# Designing a minibinder against a LysM domain-containing protein

The target was a LysM domain-containing protein from Pseudomonadota.

Target sequence, possibly a single domain: MSSASDSDTTASSGSTGPALISRYIVQSGDHLWGISGQAQVYGDSYQWPLLYKRNRDNIYDPDLIYPGQALHIDREASEQQIQLAIDHAKTRGAWALGVIEKSDIEYLNKALD

Starting binder sequence: MVEIISIEKNKEFVEVLLKAPIKDDKSGKLKERYNVGVVFRDKGKIRVQVFPLLYPGVDPNNIELINKAKRVFKKDLAKKAEELLQ

All structures here were computed, so every effect on binding is a prediction rather than a measurement.

## The sheet facing target His31, Trp33 and Tyr46

The first step changed binder Val38 to Asn, and predicted binding was much weaker. Valine, on strand 3, had rested against target Trp33, whereas the variant could not be placed reliably on the target. A polar amide was probably a poor substitute for a compact hydrophobic group beside the indole ring.

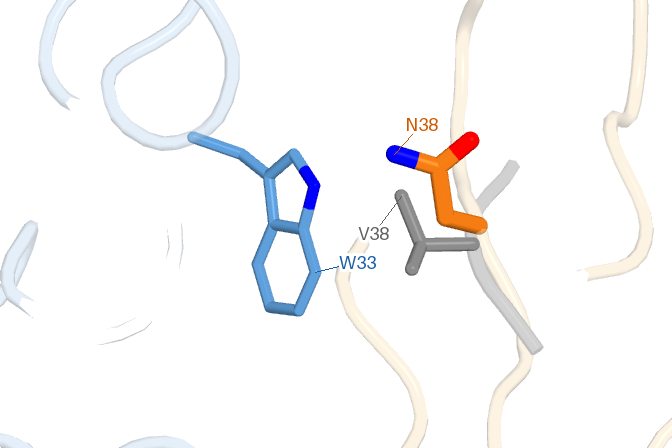
Val38 to Asn overlaid on the earlier pose, with the old side chain gray, the new one orange and target Trp33 blue. Each close-up shows one of several predicted models, with close polar atoms joined by dashes; only those that persist from model to model count as bonds in the text.

Changing binder Phe13 to Ile and Phe40 to His together was predicted to be deleterious. Phe13 had touched target Trp33, Ser45 and Tyr46, but isoleucine reached only Trp33. His40 hydrogen-bonded to target Tyr46 while giving up Trp33 and Lys90, and binder Glu12 lost its hold on Tyr46. Reduced aromatic packing may have outweighed the new polar contacts.

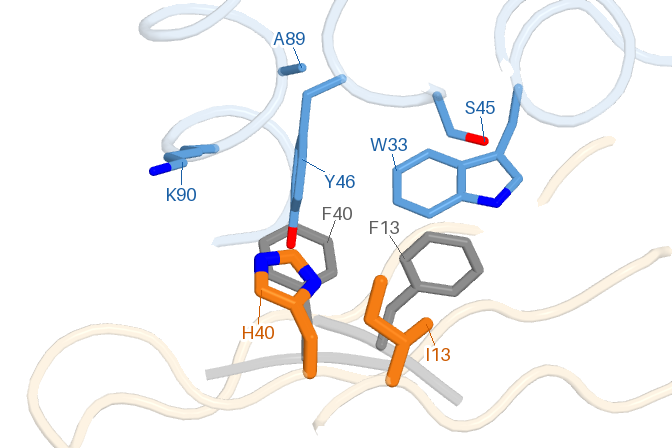
Phe13 to Ile and Phe40 to His, with target Trp33, Ser45, Tyr46 and Lys90.

With Val36 to Ala and Pro56 to Asn, the binder was predicted to bind more tightly, and this became the working design. Alanine kept the contact with target His31, and binder Glu15 gained a hydrogen bond to that ring, perhaps because the smaller side chain left room. Loop position 56 had little target contact in either form, though nearby Leu54 lost a backbone hydrogen bond to target Gly29. Neither substitution was tested alone.

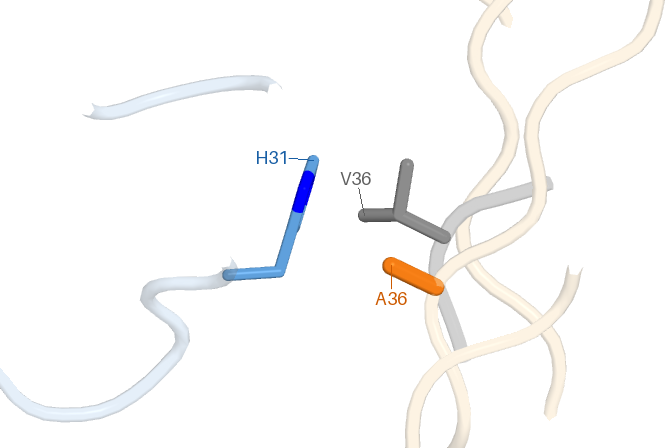
Val36 to Ala beside target His31.

Binder Glu12 to Asp and Leu53 to Ile came next, with a negative predicted effect. Both loop residues kept their partners, target Tyr46 and Gly29 respectively, so the contacts did not explain the result.

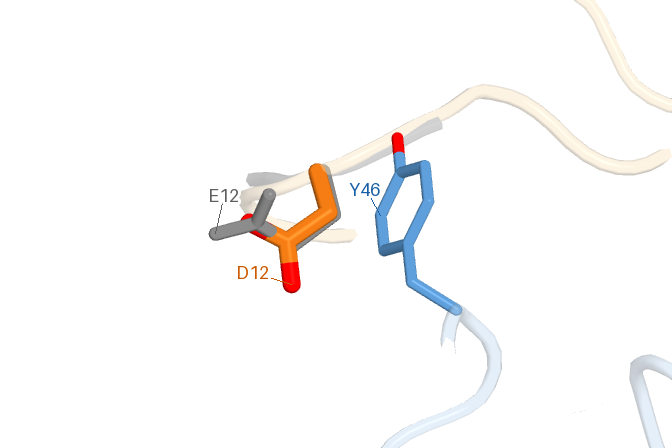
Glu12 to Asp beside target Tyr46.

Pairing binder Val38 to Met with Phe51 to Asn was predicted to be strongly deleterious. No dependable bound arrangement emerged. Phe51, on strand 4, had lain against target His31, Trp33 and Asp63, sharing Trp33 with Val38. Removing the ring while lengthening its neighbor plausibly disrupted this cluster.

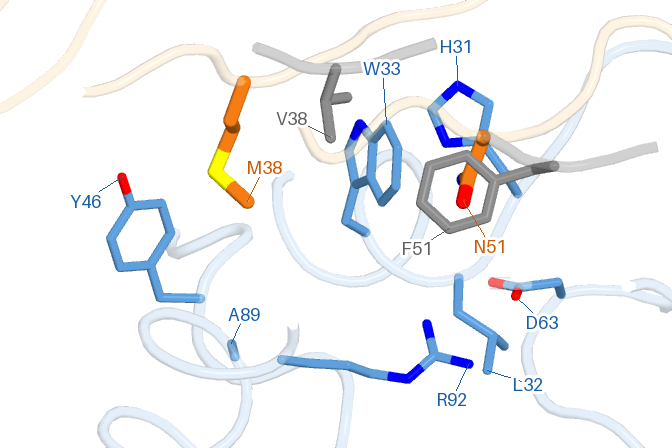
Val38 to Met and Phe51 to Asn, with target His31, Trp33 and Asp63.

## The central strands and the adjoining loop

Predicted binding was weaker when binder Val48 was changed to Tyr. Valine had only grazed target Gly93, and tyrosine found no lasting partner. Binder Leu53 and Leu54 actually gained contacts, leaving no clear cause at the interface.

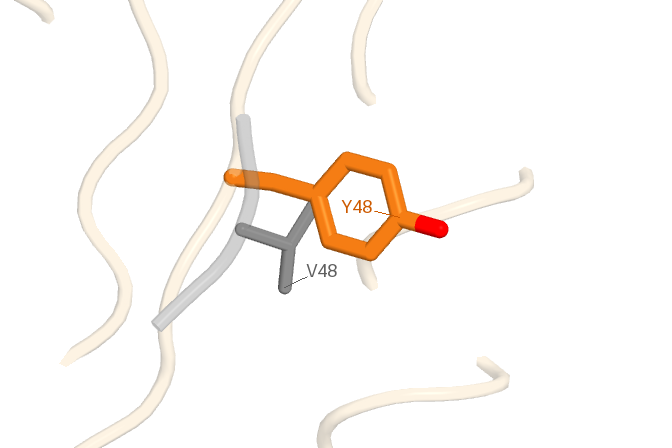
Val48 to Tyr, with no target residue near enough to draw.

The next step combined binder Gln49 to Ile with Leu54 to Phe, and the predicted effect was strongly negative. Glutamine had hydrogen-bonded to target Trp33 and Arg92 and to the backbone of Ala89 and Arg92. Isoleucine kept only the packing against Trp33. Phe54 retained target Leu64 and Tyr66 and added Pro67 and Ser28, so the visible loss lay at position 49, although either substitution could have contributed.

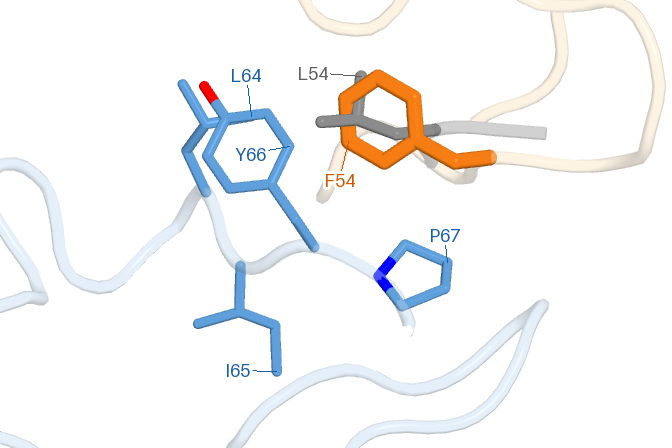
Leu54 to Phe, with target Leu64, Tyr66 and Pro67.

On its own, binder Val38 to Met made predicted binding much weaker. Methionine still met target Trp33, but binder Arg47 no longer lay against target Thr91. Together with the asparagine result, this suggested that the site needed a side chain both small and nonpolar.

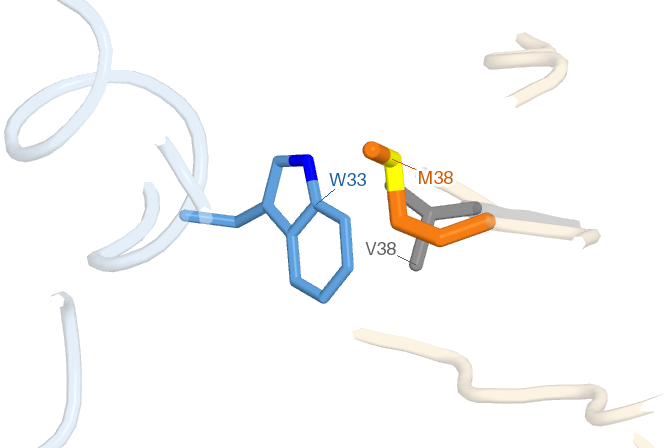
Val38 to Met beside target Trp33.

A binder carrying Phe40 to Tyr and Leu54 to Glu was predicted to bind far more weakly. Tyrosine preserved the ring's contacts and added hydrogen bonds to the backbone of target Ala89 and Lys90. Glu54 kept target Tyr66 but lost Leu64. Placing a charge on that hydrophobic patch may have cost more than the new bonds returned.

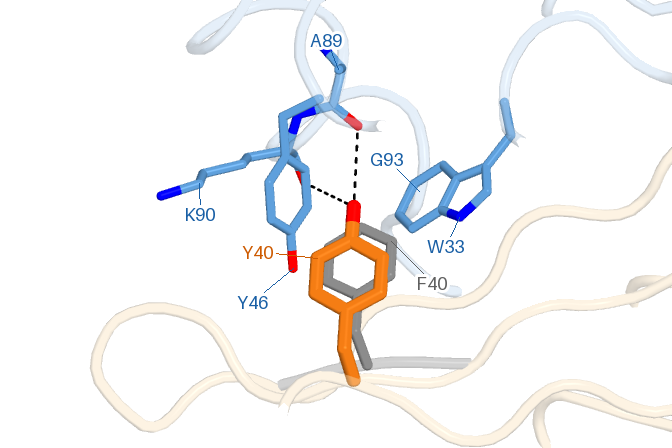
Phe40 to Tyr, with target Trp33, Tyr46, Ala89 and Lys90.

Binder Phe51 to Asn with Leu54 to Asp had a large negative predicted effect. The variant had no trustworthy placement on the target. Short polar groups had replaced the hydrophobic cover over two target patches, His31 with Trp33 and Leu64 with Tyr66, which likely removed too much packing.

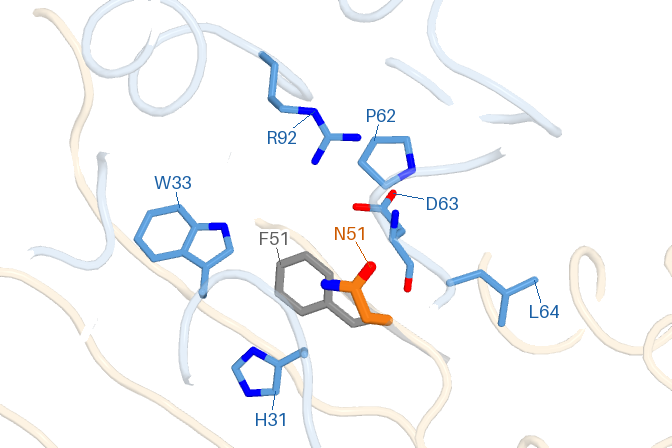
Phe51 to Asn overlaid on the earlier pose, with target His31, Trp33 and Asp63.

## Strand 4 and the target segment around Arg92

Binder Glu12 to Ser together with Arg47 to Leu was predicted to be deleterious. Ser12 kept a backbone hydrogen bond to target Tyr46 but stopped packing against it. Arg47 had hydrogen-bonded to the backbone of target Lys90 and Thr91, which a leucine side chain cannot do. Leu47 touched target Gly93 instead.

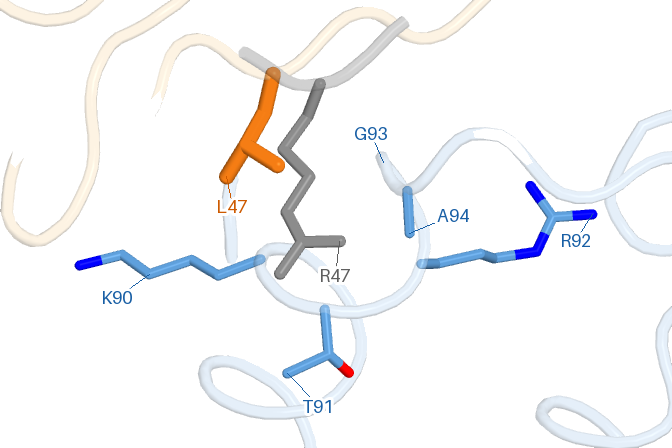
Arg47 to Leu, with target Lys90, Thr91 and Gly93.

Binder Arg47 to Leu alone gave much weaker predicted binding. The same hydrogen bonds disappeared, and leucine settled against target Ala94. Binder Glu15 also lost its bond to target His31, and binder Phe51 its contact with target Asp63. Arginine's long reach to backbone carbonyls therefore seemed important, though why the version with Ser12 suffered less remained uncertain.

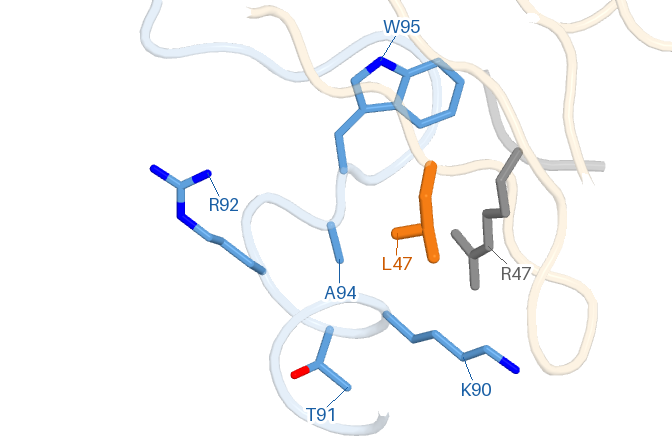
Arg47 to Leu, with target Lys90, Thr91 and Ala94.

For binder Gln49 to Ile by itself, the predicted effect was negative. Packing against target Trp33 again survived while the amide's hydrogen bonds were lost, pointing to a need for polarity here. The penalty was smaller than when Phe54 was also present, so that substitution had probably added a cost of its own.

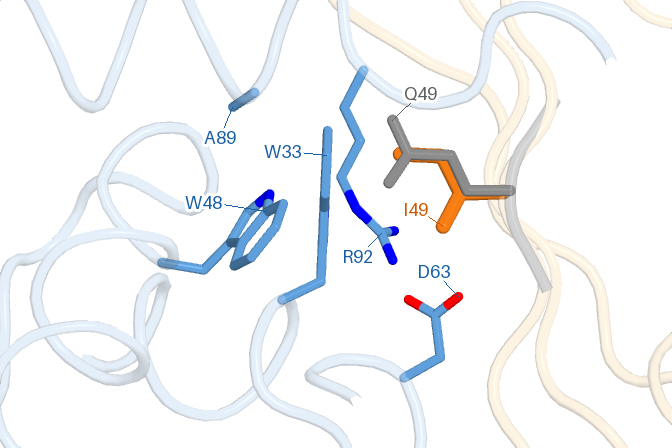
Gln49 to Ile, with target Trp33, Ala89 and Arg92.

Binder Gln49 to Asn was predicted to be beneficial and joined the working design. The shorter amide kept a hydrogen bond to target Arg92 and gave up Trp33 and Ala89. It may have met the polar requirement with less crowding, but the contacts alone did not account for the gain.

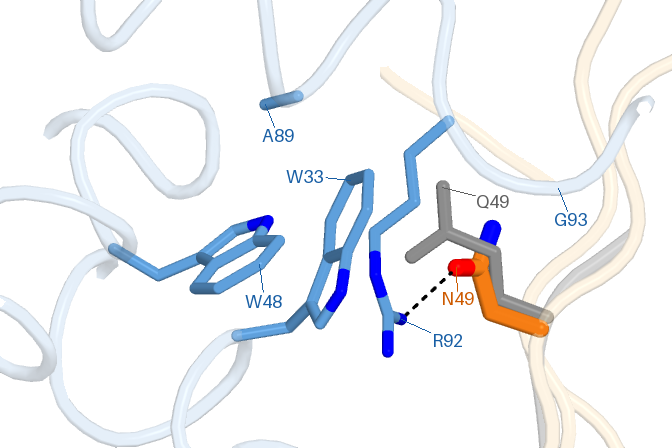
Gln49 to Asn, with target Trp33, Ala89 and Arg92.

## Around the target loop at Asp63 and Leu64

Binder Asn67 to Gln was predicted to be neutral and was not kept. This helix position went from brushing target Val99 to brushing Asp61, Leu64 and Gly98, consistent with a peripheral site that accepted either amide.

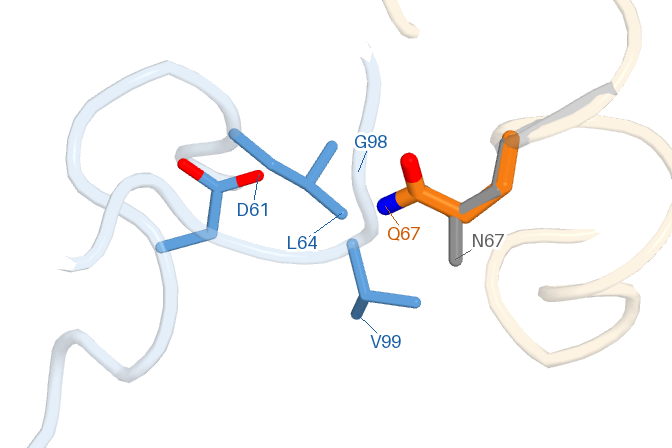
Asn67 to Gln, with target Asp61, Leu64, Gly98 and Val99.

Predicted binding was stronger with binder Asp42 to His and Pro52 to Val, and both were carried forward. His42 lay against target Lys90, as aspartate had. Val52 kept the packing with target Asp63 and Leu64 and added a main-chain hydrogen bond with Asp63, plausibly through the backbone NH that proline lacks. Binder Leu54 also regained its backbone bond to target Gly29, while binder Phe51 lost touch with target Asp63. The shares of the two substitutions could not be separated.

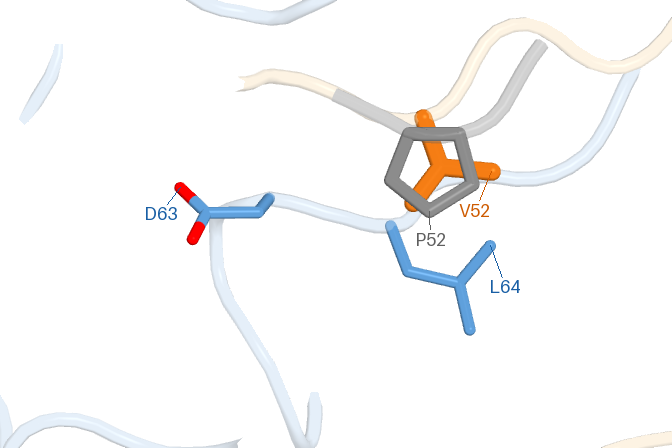
Pro52 to Val, with target Asp63 and Leu64.

## The whole interface

The best design combined Val36 to Ala, Asp42 to His, Gln49 to Asn, Pro52 to Val and Pro56 to Asn. It was predicted to bind much more tightly than the starting binder, with a confidently modeled interface.

Final binder sequence: MVEIISIEKNKEFVEVLLKAPIKDDKSGKLKERYNAGVVFRHKGKIRVNVFVLLYNGVDPNNIELINKAKRVFKKDLAKKAEELLQ

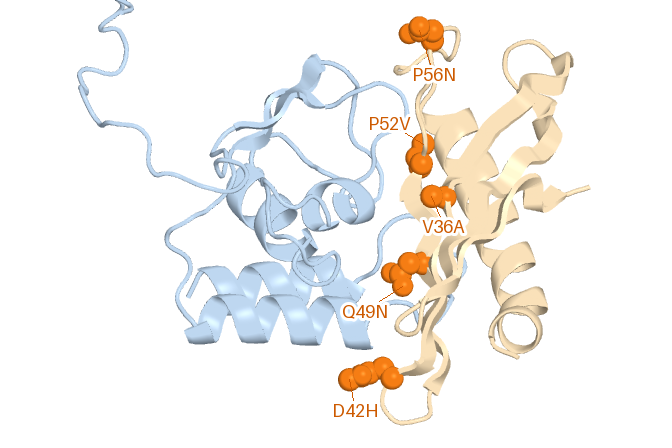
The final complex, with the target pale blue, the binder pale orange and the substituted side chains as orange spheres.

The predictions favored a hydrophobic cluster around target Trp33, built from a compact valine at binder position 38 and phenylalanines at 13, 40 and 51. They also favored binder Leu54 against target Leu64, Tyr66 and Pro67. The evidence for the phenylalanines and the leucine came only from paired substitutions.

Beside that cluster, the preferred side chains formed hydrogen bonds: a long arginine at binder position 47 for the backbone of target Thr91, and a short amide at 49 for target Arg92. A small residue at binder position 36 beside target His31 and a free backbone NH at 52 opposite target Asp63 each belonged to a favored pair.

The predictions argued against asparagine or methionine at binder position 38, tyrosine at 48, and aliphatic replacements at 47 or 49. Less directly, they also argued against replacing the phenylalanines with smaller or polar residues, or putting an acidic or aromatic side chain at 54.